# Mutating a nanobody against a peptidyl-prolyl cis-trans isomerase

The target is a peptidyl-prolyl cis-trans isomerase: MLNQKVLTIALLSLFTAVSPVQAKSLMETNAAAGTAFMEKNGKLDGVKTTKSGLQYKVIKAGNPDGKKPGSKSKVTVNYEGRHLNGEVFDSSYKRNKPISFKLNRVIKGWTEGLQLMRVGAKYQLFIPPEIGYGTKGAGRAIGPEETLIFDVELLDIN

The starting nanobody, numbered sequentially along its chain: QVQLVQSGGGLVQAGGSLRLSCAASVRELDNYIVGWYRQAPGKQRELVADIRWGDVTSYADSGKGRFTISRDNAKNTVYLQMNRLKPEDTAVYYCHAKESAVLLGPAWGQGTQVTVSS

Backbone model:
Amino acid sequence: MLNQKVLTIALLSLFTAVSPVQAKSLMETNAAAGTAFMEKNGKLDGVKTTKSGLQYKVIKAGNPDGKKPGSKSKVTVNYEGRHLNGEVFDSSYKRNKPISFKLNRVIKGWTEGLQLMRVGAKYQLFIPPEIGYGTKGAGRAIGPEETLIFDVELLDIN
Amino acid sequence: QVQLVQSGGGLVQAGGSLRLSCAASVRELDNYIVGWYRQAPGKQRELVADIRWGDVTSYADSGKGRFTISRDNAKNTVYLQMNRLKPEDTAVYYCHAKESAVLLGPAWGQGTQVTVSS
Repeated sequence: MLNQKVLTIALLSLFTAVSPVQAKSLMETNAAAGTAFMEKNGKLDGVKTTKSGLQYKVIKAGNPDGKKPGSKSKVTVNYEGRHLNGEVFDSSYKRNKPISFKLNRVIKGWTEGLQLMRVGAKYQLFIPPEIGYGTKGAGRAIGPEETLIFDVELLDIN
Repeated sequence: QVQLVQSGGGLVQAGGSLRLSCAASVRELDNYIVGWYRQAPGKQRELVADIRWGDVTSYADSGKGRFTISRDNAKNTVYLQMNRLKPEDTAVYYCHAKESAVLLGPAWGQGTQVTVSS
């Protein structure tokens, strides 16, 4: 039986990559895919890398005189989150409803990434697991050690 | 801030059924990721099922085929129908809700005990 208990689901968040021999665990597979993606992506024209390992690309620069949020600012955004295979796991656009939150209440890659943006900007953020969801992932939607892609449009700082 | 009030649960014989309910204080619950975790004694809390925008559902293997999550947006309530219950399903069940995957930490319901006797 292939990978029978391997997908005893990281949604327990805390298992236990009980770590049996099989080809590769989901965690190992995701980590390898993410590392390969980020190495290639970081060399693309327009993609910048920060000290944390965040990569980003400016799609729309925003208002030149616009404010940037601070780490505790409340912001309003549109966004779409995708796995490396292109599948969307969350989208404010598809819900036709921007979302507001404080930047100290989100994953680290967002806290950092939005602080680079001026109001009116749209960035693509490439978030490795260390500043995303780590080894635990998030529910059923995001597995362990996933690297994720977000399109983020900063609509307002409240 | 989202408040979640759970109901249902209790003692049931193996093979029986229960329906858990989770009523939310928000309107537009269909814009939330909502679902259930469970925690058996001595174990870590584990996801059982969730439902997301567009009524996309996901299930842990432990309850797949036996459990059904559904949502009644008019009542701002999410349900977990649990059929063919086993003693291994004995746990405290917690509903949770959050508006976006990027937010740290969901809101949690108060918990409800499910006990399945053999």

All structures and changes in binding here are computed predictions, unconfirmed by measurement.

## Candidate 1

Binder Val56, in CDR2, has no lasting contact with the target. Does p.Val56Ile raise, lower or preserve binding?

It is predicted to preserve it, and the starting design remains the current lead. Isoleucine makes no lasting contact either, so its extra carbon probably goes unused.

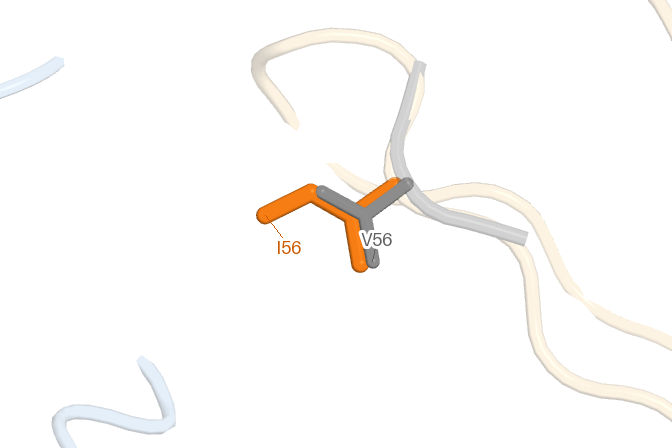
The p.Val56Ile site, with the old side chain gray and the new one orange; target residues, blue in close-ups, are too distant to appear. Dashes in these pictures mark polar contacts in a single prediction; the text counts only contacts that most of the models share.

## Candidate 2

The backbone of binder Tyr59 (CDR2) hydrogen-bonds to target Arg140, while binder Glu99 (CDR3) rests against target Ile99. Is the variant with p.Tyr59Trp and p.Glu99Trp a stronger binder?

No, it is predicted to be weaker and is dropped. It cannot be placed reliably on the target. Either bulky tryptophan could be responsible.

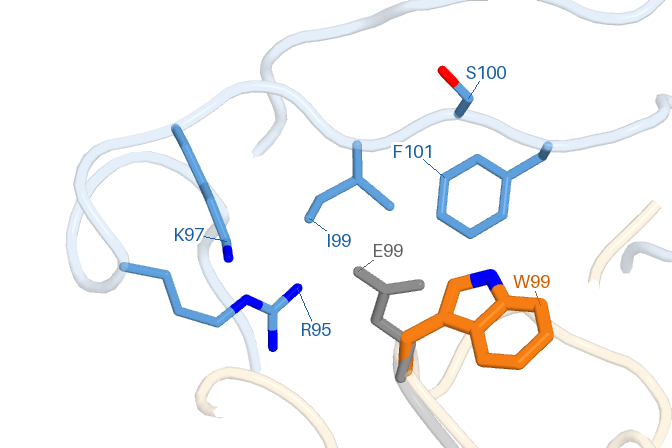
The p.Glu99Trp site with target Arg95, Lys97 and Ile99.

## Candidate 3

Binder Val102 (CDR3) nestles among target Phe101, Trp110 and Phe150 and shares a backbone hydrogen bond with target Ile107. Does p.Val102Pro, with p.Tyr59Lys beside target Arg140, weaken or strengthen the grip?

It greatly weakens the predicted grip, so the current lead stays. No dependable pose emerges. Proline lacks an amide hydrogen and may disrupt the backbone pairing, while lysine may repel the arginine.

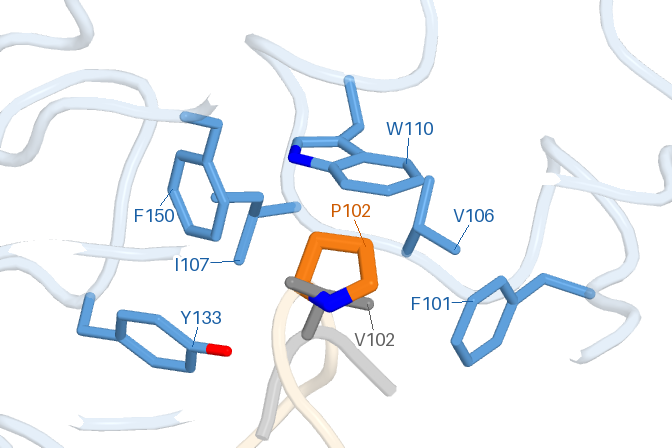
The p.Val102Pro site with target Phe101, Ile107, Trp110 and Phe150.

## Candidate 4

Binder Glu28 (CDR1) forms a salt bridge with target Lys97, and binder Val102 occupies the aromatic pocket. How do p.Glu28Gln and p.Val102Gln alter the interaction?

The modelled interaction is greatly diminished, and both are discarded. The new contacts are uncertain. Neutralizing the salt bridge or burying a polar amide among aromatic rings could each be costly.

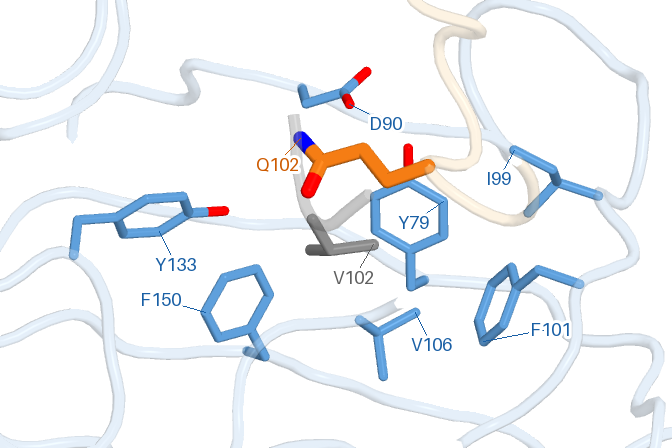
The p.Val102Gln site, laid onto the current lead's pose, with target Tyr79, Phe101 and Phe150.

## Candidate 5

In CDR3, binder Glu99 touches target Ile99, and binder Ser100 hydrogen-bonds to target Tyr79. Is combining p.Glu99Gln with p.Ser100Gly favourable or unfavourable for binding?

Unfavourable, by prediction, and neither is kept. The pose is unresolved, but the missing charge, the missing hydroxyl or glycine's flexibility might unsettle the loop.

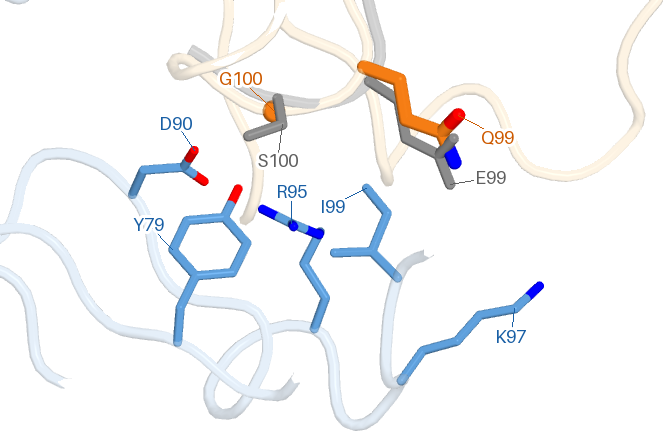
The p.Glu99Gln and p.Ser100Gly sites with target Tyr79, Arg95 and Ile99.

## Candidate 6

Alone, p.Glu99Asp shortens the binder side chain lying against target Ile99 while retaining its charge. What does it do to affinity?

It sharply reduces predicted affinity, so glutamate stays. There is no trustworthy pose to inspect, but negative charge alone is evidently insufficient. Glutamate's reach, or its effect on loop shape, probably matters.

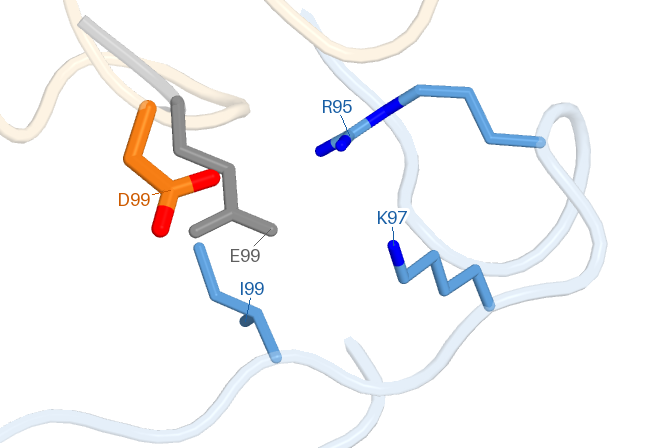
The p.Glu99Asp site, laid onto the current lead's pose, with target Arg95, Lys97 and Ile99.

## Candidate 7

Binder Val34 (CDR1) has no persistent target contact, while binder Ser58 (CDR2) leans on target Arg140. Do p.Val34Leu and p.Ser58Gly raise, lower or preserve binding?

They raise predicted binding, and this candidate becomes the current lead. Leu34 still has no persistent contact, and Gly58 only grazes the arginine. However, binder Asp50 now meets target Arg140, and binder Arg52 hydrogen-bonds to the backbone of target Phe89. CDR2 may settle more snugly, though neither mutation can be credited alone.

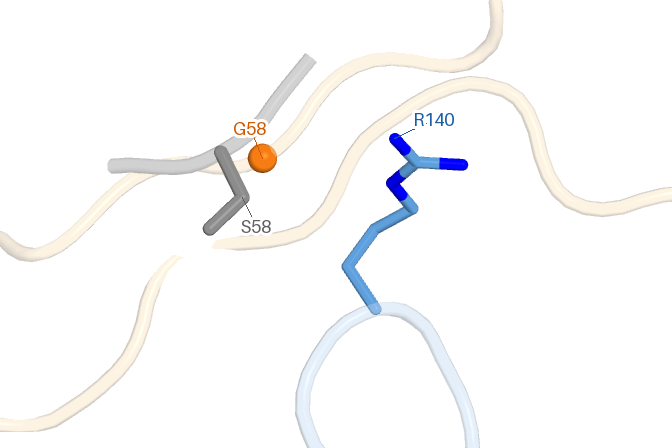
The p.Ser58Gly site with target Arg140.

## Candidate 8

Binder Leu104 (CDR3) lies along target Arg105, Val106 and Ile107, pairing backbones with that arginine. Binder Tyr59 bonds through its backbone to target Arg140. Do p.Tyr59Ser and p.Leu104Trp make a stronger binder?

No, it is computed to be weaker and is set aside. Both positions keep their contacts, and gains include a hydrogen bond from Trp104 to the backbone of target Val106. Yet binder Asn31 and Arg52 lose their hydrogen bonds to target Arg95 and Phe89, respectively. The pair may shift the binder at the expense of more distant contacts.

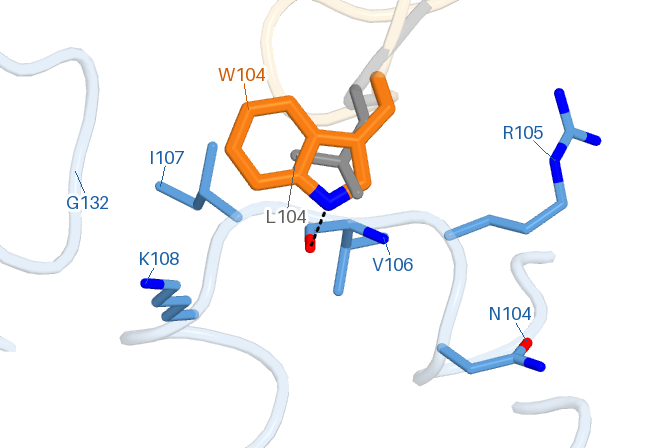
The p.Leu104Trp site with target Arg105, Val106 and Ile107.

## Candidate 9

Binder Ala101 (CDR3) touches target Phe89, and its backbone hydrogen-bonds to target Asp90 and Tyr133. Binder Leu104 runs along target residues 105 to 107. Do p.Ala101Tyr and p.Leu104Val weaken or strengthen the grip?

They strengthen the modelled grip, and both join the current lead. Tyr101 gives up the Asp90 hydrogen bond but keeps the other and presses against target Phe89, Asp90, Ala138, Ala141 and Ile142. Val104 retains leucine's contacts. The ring plausibly fills a largely nonpolar hollow, although this pair does not isolate its effect.

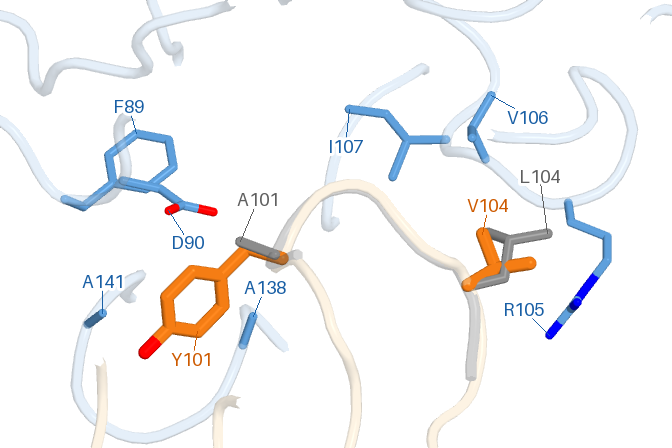
The p.Ala101Tyr and p.Leu104Val sites with target Phe89, Asp90, Arg105 and Ala141.

## Candidate 10

The backbone of binder Asn31 (CDR1) hydrogen-bonds to target Arg95. How does p.Asn31Leu alter the interaction?

It leaves the predicted interaction about as strong and is not adopted. Leucine trades the bond for packing against target Arg95 and Lys97, perhaps an even exchange.

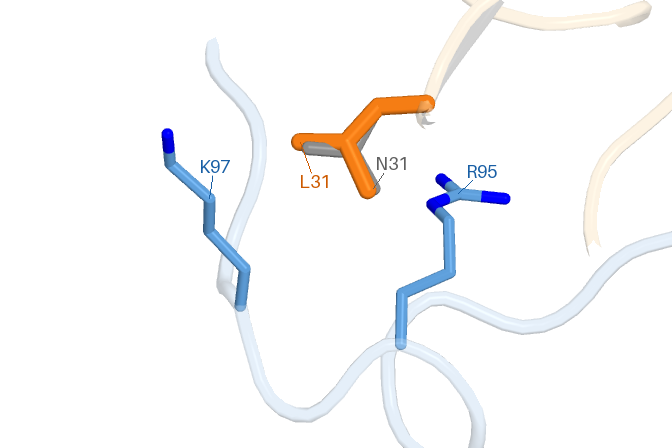
The p.Asn31Leu site with target Arg95 and Lys97.

## Candidate 11

Binder Gly105 (CDR3) has no regular partner on the target. Is p.Gly105Glu favourable or unfavourable for binding?

Favourable, in the prediction, and it enters the current lead. Glu105 only brushes target Arg105, so direct contacts do not explain the gain. Longer-range charge attraction or a stiffer loop might.

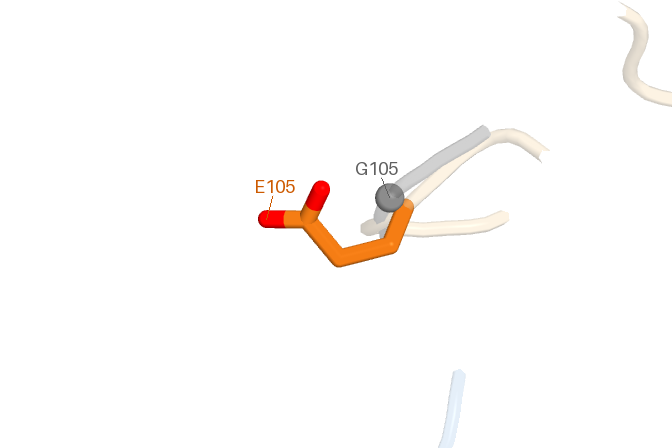
The p.Gly105Glu site, with no target residue near enough to draw.

## Candidate 12

Binder Tyr59 now only skims target Arg140, while binder Tyr101 fills the hollow by target Phe89. What do p.Tyr59Ala and p.Tyr101Phe do to affinity?

They leave expected affinity about level, and neither is retained. Ala59 still skims the arginine and Phe101 keeps tyrosine's contacts, though binder Val102 loses touch with target Tyr79 and Val106. The hydroxyl at 101 and the ring at 59 both seem dispensable.

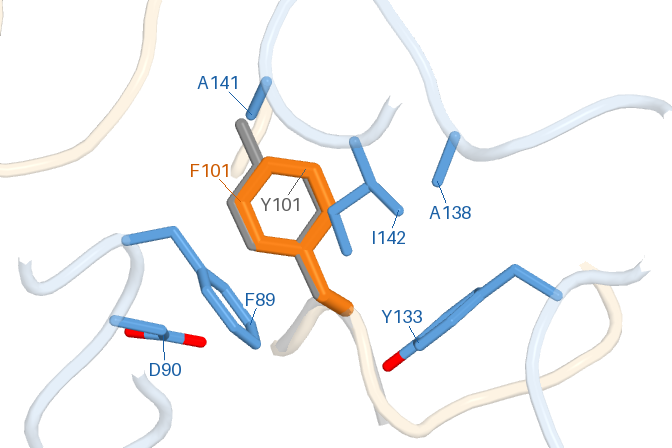
The p.Tyr101Phe site with target Phe89, Tyr133, Ala141 and Ile142.

## Candidate 13

Binder Ser100 bonds to target Tyr79 and touches target Phe101, while binder Val102 sits in the aromatic pocket. Do p.Ser100Lys and p.Val102Tyr raise, lower or preserve binding?

They lower predicted binding steeply, leaving the current lead in place. No reliable pose is found. Either larger side chain may overcrowd a space suited to small residues.

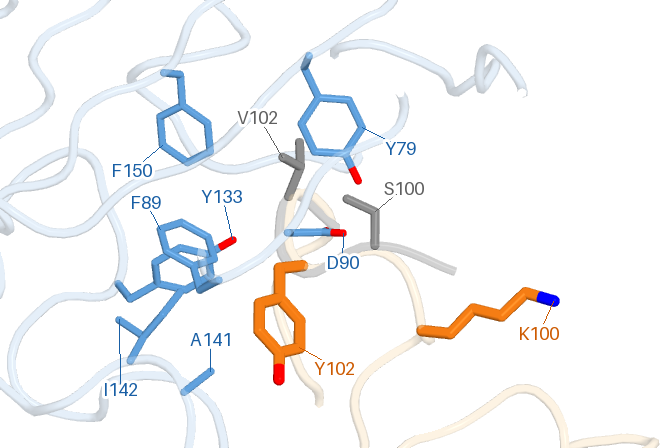
The p.Ser100Lys and p.Val102Tyr sites with target Tyr79, Asp90, Tyr133 and Phe150.

## Candidate 14

Binder Asn31 bonds to target Arg95, and binder Val104 lines target residues 105 to 107. Is the variant with p.Asn31Leu and p.Val104Leu a stronger binder?

No, it is predicted to bind about as well and is not kept. Leu31 rests on target Arg95 and Lys97, and Leu104 preserves valine's contacts. Binder Glu99 loses a backbone bond to target Arg95 and binder Val102 loses some packing, apparently at little net cost.

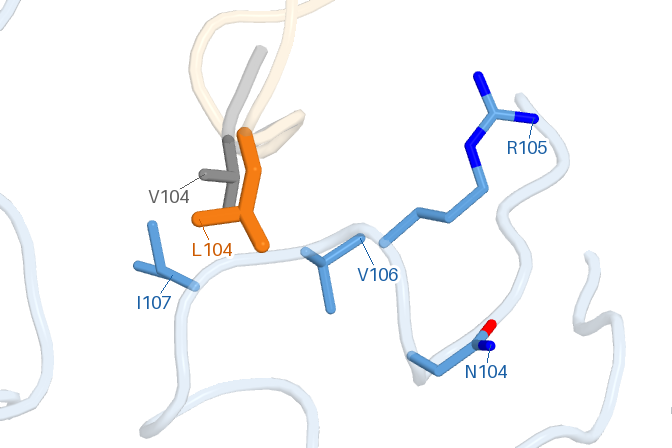
The p.Val104Leu site with target Arg105, Val106 and Ile107.

## Candidate 15

By itself, p.Val104Leu restores the binder's original residue where valine meets target Arg105, Val106 and Ile107. Does it weaken or strengthen the grip?

Neither: the computed grip is essentially unchanged, and valine stays. Local contacts persist, though binder Arg52 loses its bond to target Phe89 and binder Val102 loses some packing. This suggests that Tyr101 supplies most of the gain in candidate 9.

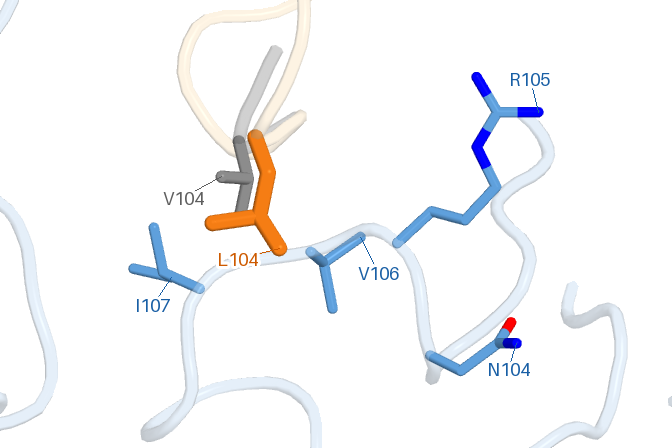
The p.Val104Leu site beside target Asn104 through Ile107.

## Candidate 16

Binder Glu28 pairs with target Lys97, and binder Asn31 bonds to target Arg95. How do p.Glu28Asp and p.Asn31Leu alter the interaction?

Its predicted strength is much the same, so the current lead stands. Asp28 keeps the salt bridge, suggesting that a shorter acid suffices here, and Leu31 touches target Arg95. Binder Glu99 loses its backbone bond to that arginine, and binder Lys64 approaches the like-charged target Arg140.

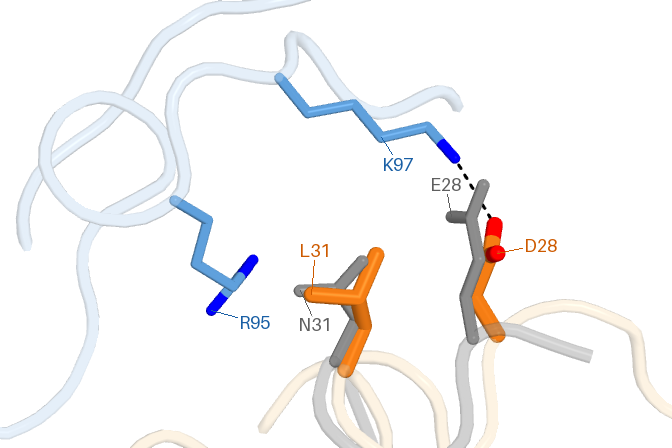
The p.Glu28Asp and p.Asn31Leu sites with target Arg95 and Lys97.

## What the target wants

The best design is candidate 11, carrying p.Val34Leu, p.Ser58Gly, p.Ala101Tyr, p.Leu104Val and p.Gly105Glu. It is predicted to bind far better than the start, with a confidently modelled interface.

Its sequence is: QVQLVQSGGGLVQAGGSLRLSCAASVRELDNYILGWYRQAPGKQRELVADIRWGDVTGYADSGKGRFTISRDNAKNTVYLQMNRLKPEDTAVYYCHAKESYVLVEPAWGQGTQVTVSS

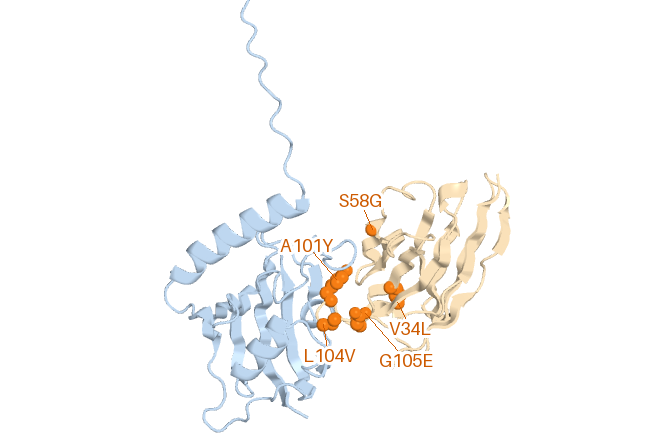
The final complex, with the target pale blue, the binder pale orange and the side chains that differ from the start as orange spheres.

CDR3 carries most of the interface. There the predictions favour binder glutamate at 99, serine at 100, an aromatic ring at 101 and a compact valine at 102 in the target's aromatic pocket. Binder Leu103, never varied, touches target Phe101. Valine or leucine suits binder position 104, whose backbone pairs with target Arg105, and glutamate is preferred to glycine at 105.

Around this core, the favoured designs keep an acid at binder position 28 facing target Lys97. They also combine binder Leu34 with Gly58, alongside contacts from binder Asp50 and Arg52 to target Arg140 and Phe89. Binder positions 31 and 56 tolerate the substitutions tried, and 59 appears to accept alanine.

The predictions argue against shortening binder Glu99. On the less certain evidence of paired mutations, they also discourage tryptophan or glutamine at 99, glycine or lysine at 100, tryptophan at 104, and proline, polar or bulky residues at 102.